# Designing a minibinder against a minor capsid protein

The starting design is a helical minibinder of 77 residues that rests against strands and loops of its target, a minor capsid protein.

Target sequence, possibly one domain of the protein: MDFMERLKDNINSLPDLPMKLTLGYLTAKDSLVLYALPGGQVIREYYDGVKDQSLNYEIGIKTKDQQKANATLWQIQTHLEQVEELISKDSSFQFQKLRVSNKPFLSDQDEQGFFIYLLDITADLTTLKK

Starting binder sequence: DEEEREYNEVLPALLEAIIEFGRKIAEKAAENPEAAGSEEYQKDLDFLEYMLKQYLQAWKHGSAYLEFARAIIRAVQ

Here is the predicted structure of the unmutated complex.
Amino acid sequence: MDFMERLKDNINSLPDLPMKLTLGYLTAKDSLVLYALPGGQVIREYYDGVKDQSLNYEIGIKTKDQQKANATLWQIQTHLEQVEELISKDSSFQFQKLRVSNKPFLSDQDEQGFFIYLLDITADLTTLKK
Amino acid sequence: DEEEREYNEVLPALLEAIIEFGRKIAEKAAENPEAAGSEEYQKDLDFLEYMLKQYLQAWKHGSAYLEFARAIIRAVQ
């Protein structure tokens, strides 16, 4: 299912991001990432095997500039609240809605001076396997 | 082209499936009015609503949604 790729490309269309968003986890350096969280739920399965699902995702930013970390996630959130459509390239999902489940928050600060801010979102999708 | 041809074949087939499924639901309700409160009947209504939504999405978006329409058609045949 190519939803994360479509979401990544959508977020990377923003002109003022301080760095490209990649799929994966935060690294030892400045990074902006998108990854799946547990706790997804199947809301309904139809007679054709198609499912309405809620899936959880997290966007993380790691940087030594705390104001930039917070501002970047708020910029992303504002953009995502305006997304009306994401189109699968392999017909594996239909986009219904993005919801912000946790607004940008400080998750960690390490001894090297990096700040980690997180943004949590839920995607309501209709999915077709294969 | 080939995608447009498939669209013009799949969309009417989906509409016919919707009509036939709706008729079957109405017949079930007529034969057993007490079934209208059942979980099975609610699932039938949910599927009909889903079929209608998929028809409208396929009409709006074309070939990107044809695999969803085909899945419906297979399920009701």

Nothing here was measured experimentally: all structures and binding outcomes are computational predictions.

The binder's third and fourth helices supply most of the interface. At one end, binder F21, D44, F47 and Y50 gather around the target's Y46, Y47 and D48, with binder A71 and A75 also resting on that aspartate. Farther along, binder Q54 and Y65 meet target Q94, binder H61 reaches target E85 and I87, and binder A64 and E67 touch target S91. Binder F68 lies across target V50, F93, Q94, T126, T127 and L128.

Each variant changes the binder and is compared with the incumbent, the best design so far, from which it is made.

## 1. Q57L

Q: What does Q57L, a change from polar to hydrophobic in helix 3, do?

A: Predicted binding stays about the same. The glutamine has no steady contact with the target, and the leucine only grazes target Q94, apparently too little to matter. The starting design remains the incumbent.

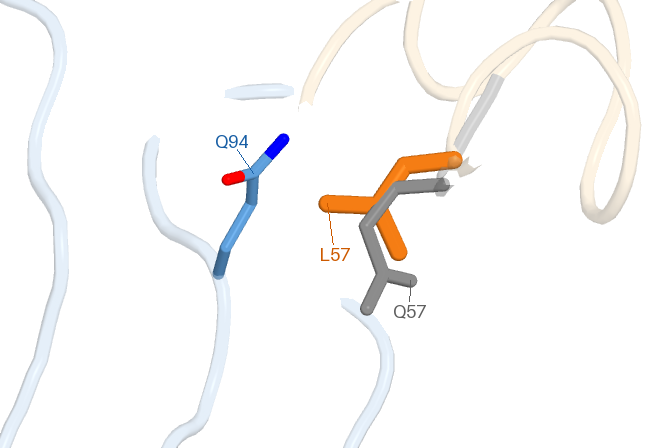
Q57L beside target Q94, with the old side chain in gray, the new one in orange and the target in blue. Only one of the repeated predictions is pictured each time, with dashes for its possible hydrogen bonds; some don't hold up in repeat predictions, and the text doesn't count them.

## 2. D44L and Y65R

Q: How does the binder fare with D44L in helix 3 and Y65R in the following loop?

A: It is expected to be a far weaker binder, and both changes are dropped. Binder D44 packs against target Y47 and hydrogen-bonds with it, including through backbone, whereas leucine has no polar side chain and makes no lasting contact. Binder R65 keeps the tyrosine's packing against target Q94 and adds a hydrogen bond.

Elsewhere, binder Y50 lets go of target D48, and binder A64 loses its backbone hydrogen bond to target S91. Losing the hold on target Y47 is a plausible cause, but neither change is tested alone.

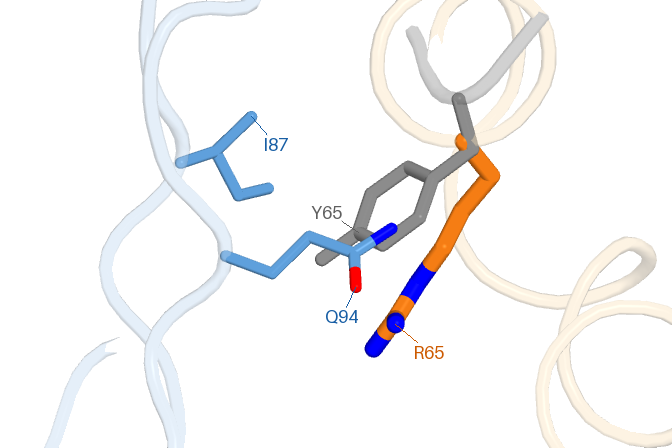
Y65R with target I87 and Q94.

## 3. E40R

Q: E40R reverses a charge in helix 3. What follows?

A: By the model, binding is about as likely as before, so the incumbent stays. Glutamate and arginine alike merely brush target Y47. The backbone hydrogen bond between binder D44 and that tyrosine disappears without evident cost.

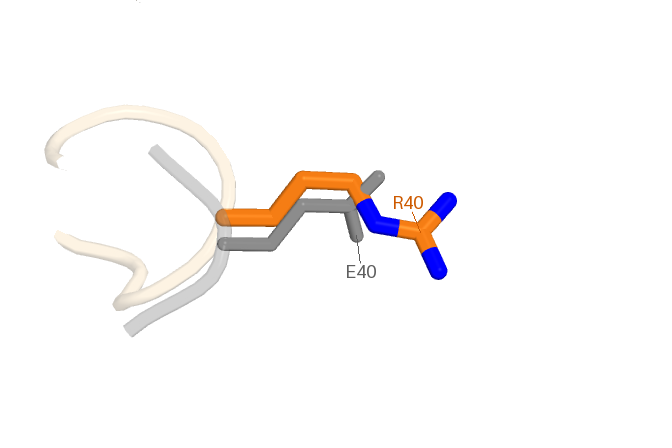
E40R, with no target residue close enough to draw.

## 4. A75G

Q: What happens when A75G removes a methyl group from helix 4?

A: The variant is expected to be a weaker binder and is set aside. Alanine rests against target D48, which glycine hardly reaches, and binder Y50 also loses its hydrogen bond and packing with that aspartate. The methyl group may support this part of the interface, or glycine's flexibility may loosen the helix.

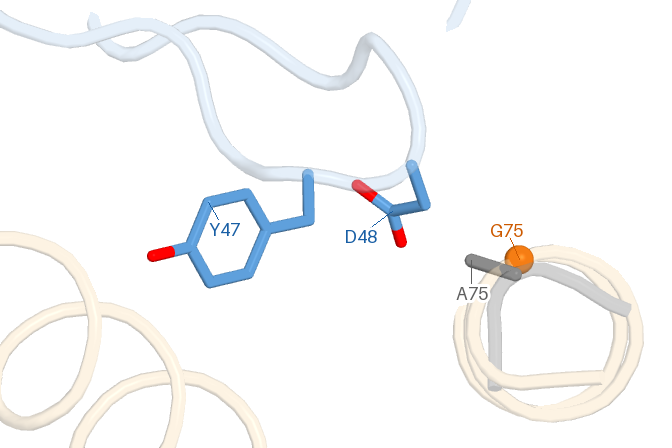
A75G with target Y47 and D48.

## 5. I72T

Q: I72T puts a smaller, polar side chain in helix 4. How does it compare?

A: The model makes it far less likely to bind, and isoleucine stays. Threonine forms a hydrogen bond to target D48, which isoleucine only skims, while binder D44 loses its backbone hydrogen bond to target Y47. E40R tolerates that same loss, so the contacts do not explain the drop. Perhaps isoleucine helps hold the binder's helices together.

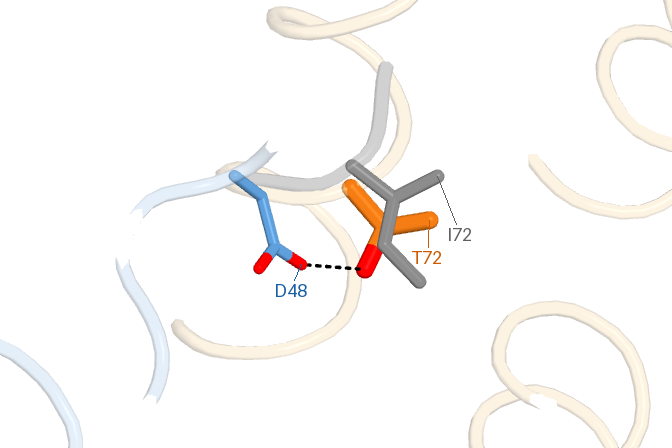
I72T beside target D48.

## 6. Y50H

Q: What comes of exchanging one ring for another with Y50H in helix 3?

A: This variant is expected to be a stronger binder and becomes the incumbent. Histidine keeps the tyrosine's packing against target Y46 and V50 and its hydrogen bond to target D48, but no longer presses against that aspartate. Binder D46 also gains packing with target R44. The smaller ring may offer the carboxylate a polar partner with less crowding.

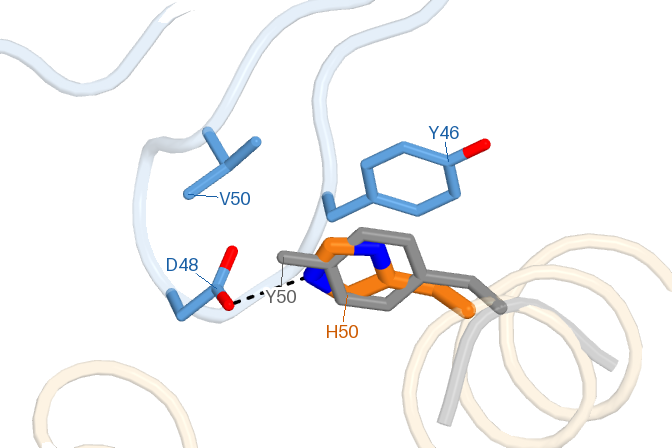
Y50H among target Y46, D48 and V50.

## 7. V10T

Q: With Y50H carried forward, what does V10T in helix 1 do?

A: Expected binding is essentially unchanged, and the change is not kept. The two side chains are similar in shape, and neither makes sustained contact with the target.

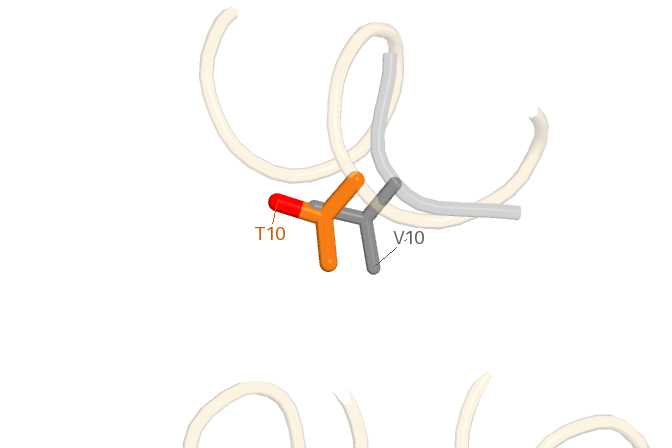
V10T, with no target residue near enough to show.

## 8. Q54H

Q: Q54H places another histidine in helix 3. What is the result?

A: A far weaker binder is predicted, so the incumbent stands. Histidine hydrogen-bonds to target Q94 just as glutamine does, but binder F68 loses its packing against that residue. One reading is that a rigid ring fits poorly here and disturbs the neighbouring contact even while preserving its own.

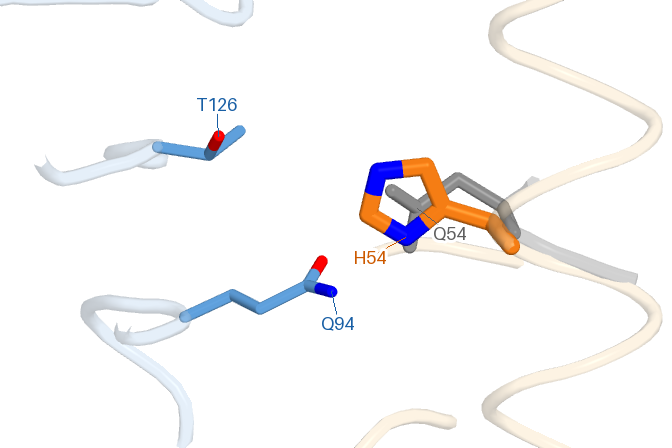
Q54H with target Q94 and T126.

## 9. A64V

Q: How does A64V, in the loop between helices 3 and 4, affect the binder?

A: It leaves the modelled chance of binding about level and is not adopted. Both residues make a backbone hydrogen bond with target S91, and the larger side chain finds no additional contact.

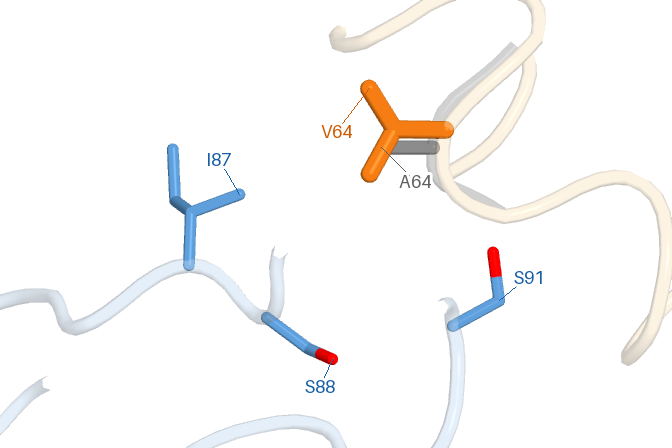
A64V near target I87, S88 and S91.

## 10. F68T and I72Y

Q: In helix 4, F68T removes an aromatic ring and I72Y adds one a turn away. What happens?

A: Binding becomes far less likely, by the model, and the pair is discarded. In the incumbent, F68 spreads over target V50, S92, F93, Q94, T126, T127 and L128, while binder I72 just reaches target D48. The variant cannot be placed reliably on the target, so its contacts are unknown. Threonine is probably too small to cover the phenylalanine's patch, but I72T shows that position 72 is sensitive too.

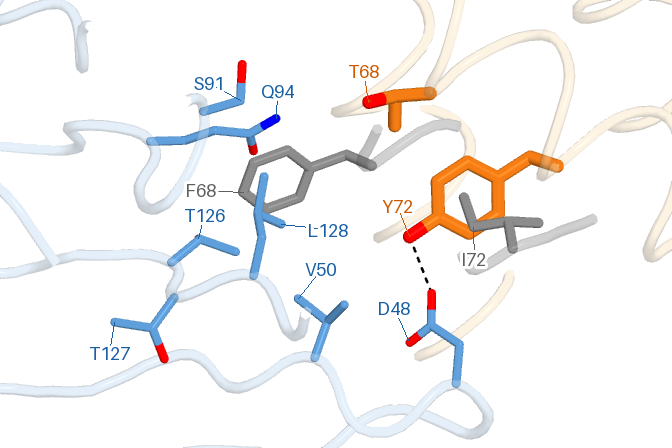
F68T and I72Y with target D48, V50, S91, Q94, T126, T127 and L128.

## 11. F47L and Y65F

Q: What is the effect of F47L in helix 3 together with Y65F in the loop?

A: The result is expected to be a much weaker binder, and neither change survives. Beforehand, binder F47 lies against target Y46, Y47 and D48, and binder Y65 against target I87 and Q94. Afterwards, no trustworthy bound arrangement emerges. Leucine may be a poor substitute for a flat ring beside the target's tyrosines, or the hydroxyl of binder Y65 may matter. This variant cannot separate the two.

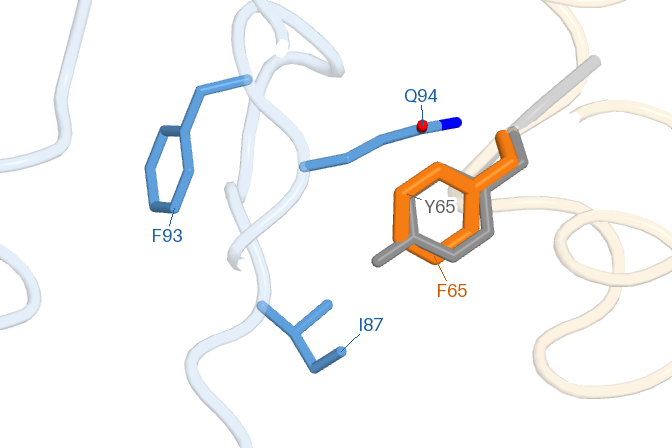
Y65F with target I87, F93 and Q94.

## 12. A75R

Q: A75R brings a long, positively charged side chain to helix 4. How does it fare?

A: It is about as likely to bind as the incumbent, by the model, so alanine stays. Arginine retains the packing against target D48, adds packing against target Y47 and hydrogen-bonds to that tyrosine's backbone. The cost of ordering a flexible side chain may offset these gains. Taken with A75G, this suggests that the position benefits from a side chain, but a methyl group is enough.

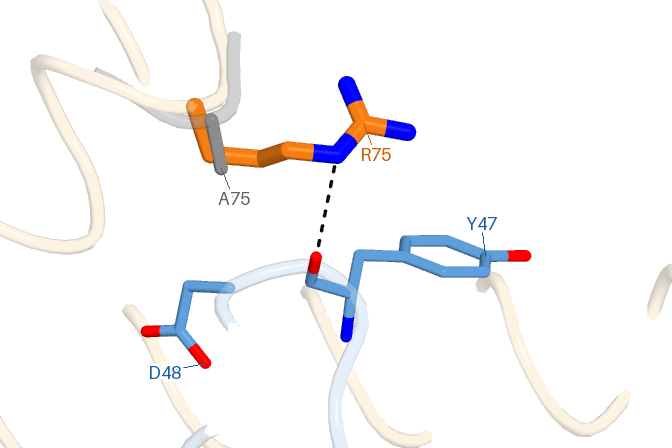
A75R beside target Y47 and D48.

## 13. H61N and E67S

Q: What do two smaller side chains, H61N in helix 3 and E67S in helix 4, produce?

A: They give a binder expected to be weaker, and both are left behind. Binder H61 hydrogen-bonds to target E85 and leans on target I87, whereas asparagine only grazes the glutamate. Binder E67 packs against target S91, whereas serine makes faint contact with target S91 and L128. Both replacements seem too short, though their separate effects are unknown.

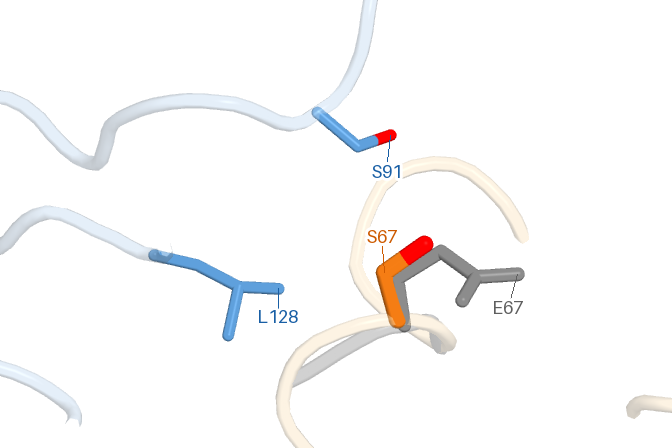
E67S with target S91 and L128.

## 14. Q54T

Q: Q54T puts a short, branched side chain in helix 3. What does the model predict?

A: This variant is more likely to bind, by the model, and becomes the incumbent, carrying Y50H and Q54T. Threonine keeps the glutamine's hydrogen bond to target Q94. Histidine makes that bond too, so the bond alone cannot explain their different outcomes. A compact side chain may supply it with less crowding than histidine and less lost flexibility than glutamine.

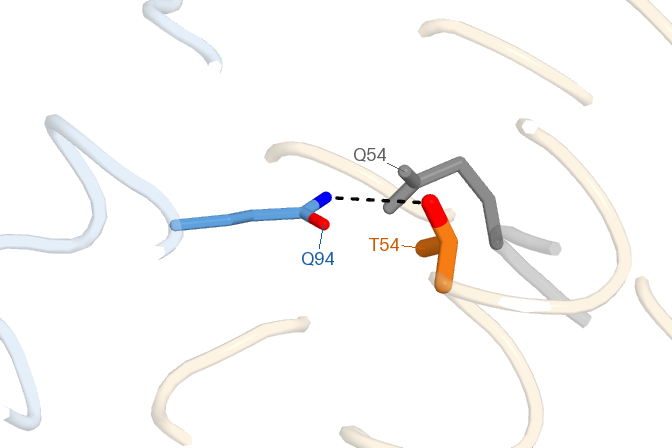
Q54T beside target Q94.

## 15. A35I

Q: What does the added hydrophobic bulk of A35I do in helix 2?

A: Predicted binding shows no real shift, and the incumbent is retained. Neither alanine nor isoleucine engages the target steadily from this position.

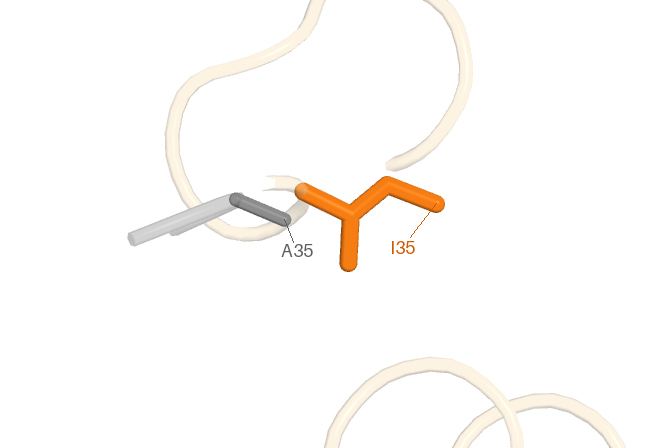
A35I, with no target residue within drawing distance.

## 16. Q57L and A64P

Q: How does Q57L in helix 3 combine with A64P in the loop?

A: The variant is expected to be a stronger binder, and both changes are kept. Binder L57 now packs against target Q94, where glutamine has no steady contact. Binder P64 preserves the backbone hydrogen bond to target S91 and adds packing against the hydrophobic target I87. Nearby, binder Y65 gains packing with that isoleucine and binder E67 forms a salt bridge with target K130, while binder F68 loses packing with target S91.

Proline may stiffen the loop in a shape that seats its neighbours well. However, Q57L alone is neutral in the starting design and A64P is never tested alone, so the gain belongs to the pair in this background.

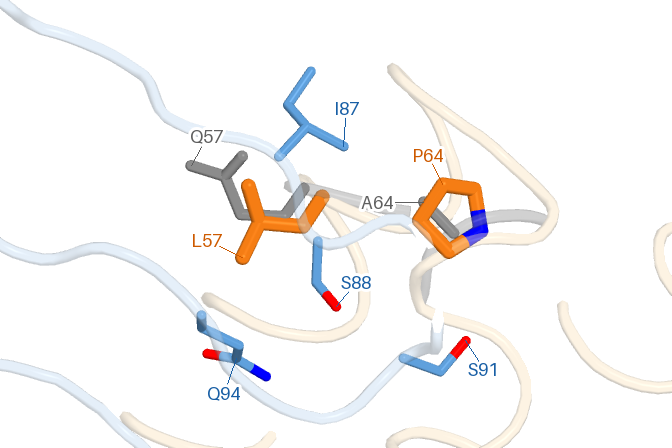
A64P and Q57L with target I87, S88, S91 and Q94.

## The resulting design

The best design overall is variant 16, which carries Y50H, Q54T, Q57L and A64P. It is expected to be a far stronger binder than the start, and its interface is predicted with confidence.

Its sequence: DEEEREYNEVLPALLEAIIEFGRKIAEKAAENPEAAGSEEYQKDLDFLEHMLKTYLLAWKHGSPYLEFARAIIRAVQ

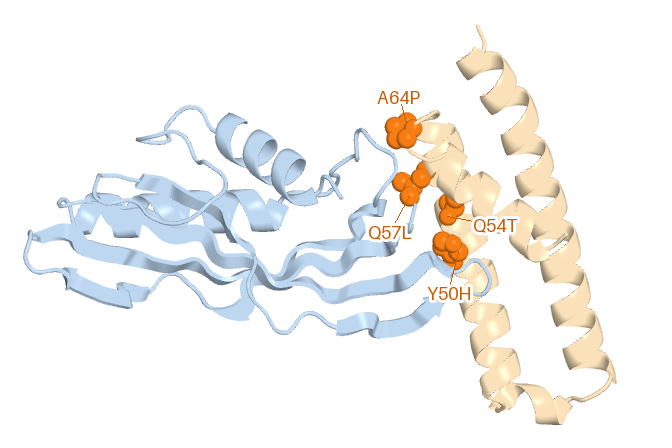
The whole complex, with the target in pale blue, the binder in pale orange and the side chains that differ from the start as orange spheres.

## What this target wants from a binder

Around the target's Y46, Y47 and D48, the predictions favor aromatic packing combined with well-placed polar groups. Binder F21 and F47 supply rings, binder D44 hydrogen-bonds to target Y47, and binder H50 to target D48. Alanine suffices at binder position 75.

Around target Q94 and I87, they favor a compact hydrogen-bonding residue at binder position 54, leucine at 57 together with proline at 64, and keeping the rings of binder Y65 and F68, the latter covering a broad patch. Binder K60, H61 and E67 add polar side chains long enough to reach target E85 and K130.

The predictions disfavor histidine at binder position 54, threonine at 72 and glycine at 75, as well as the paired changes that remove binder D44, F47 or F68 or shorten H61 and E67. Changes away from the interface make little difference, and an extra hydrogen bond is no guarantee of gain. What the model favors is keeping the existing polar contacts while adjusting the size and shape of the side chains around them.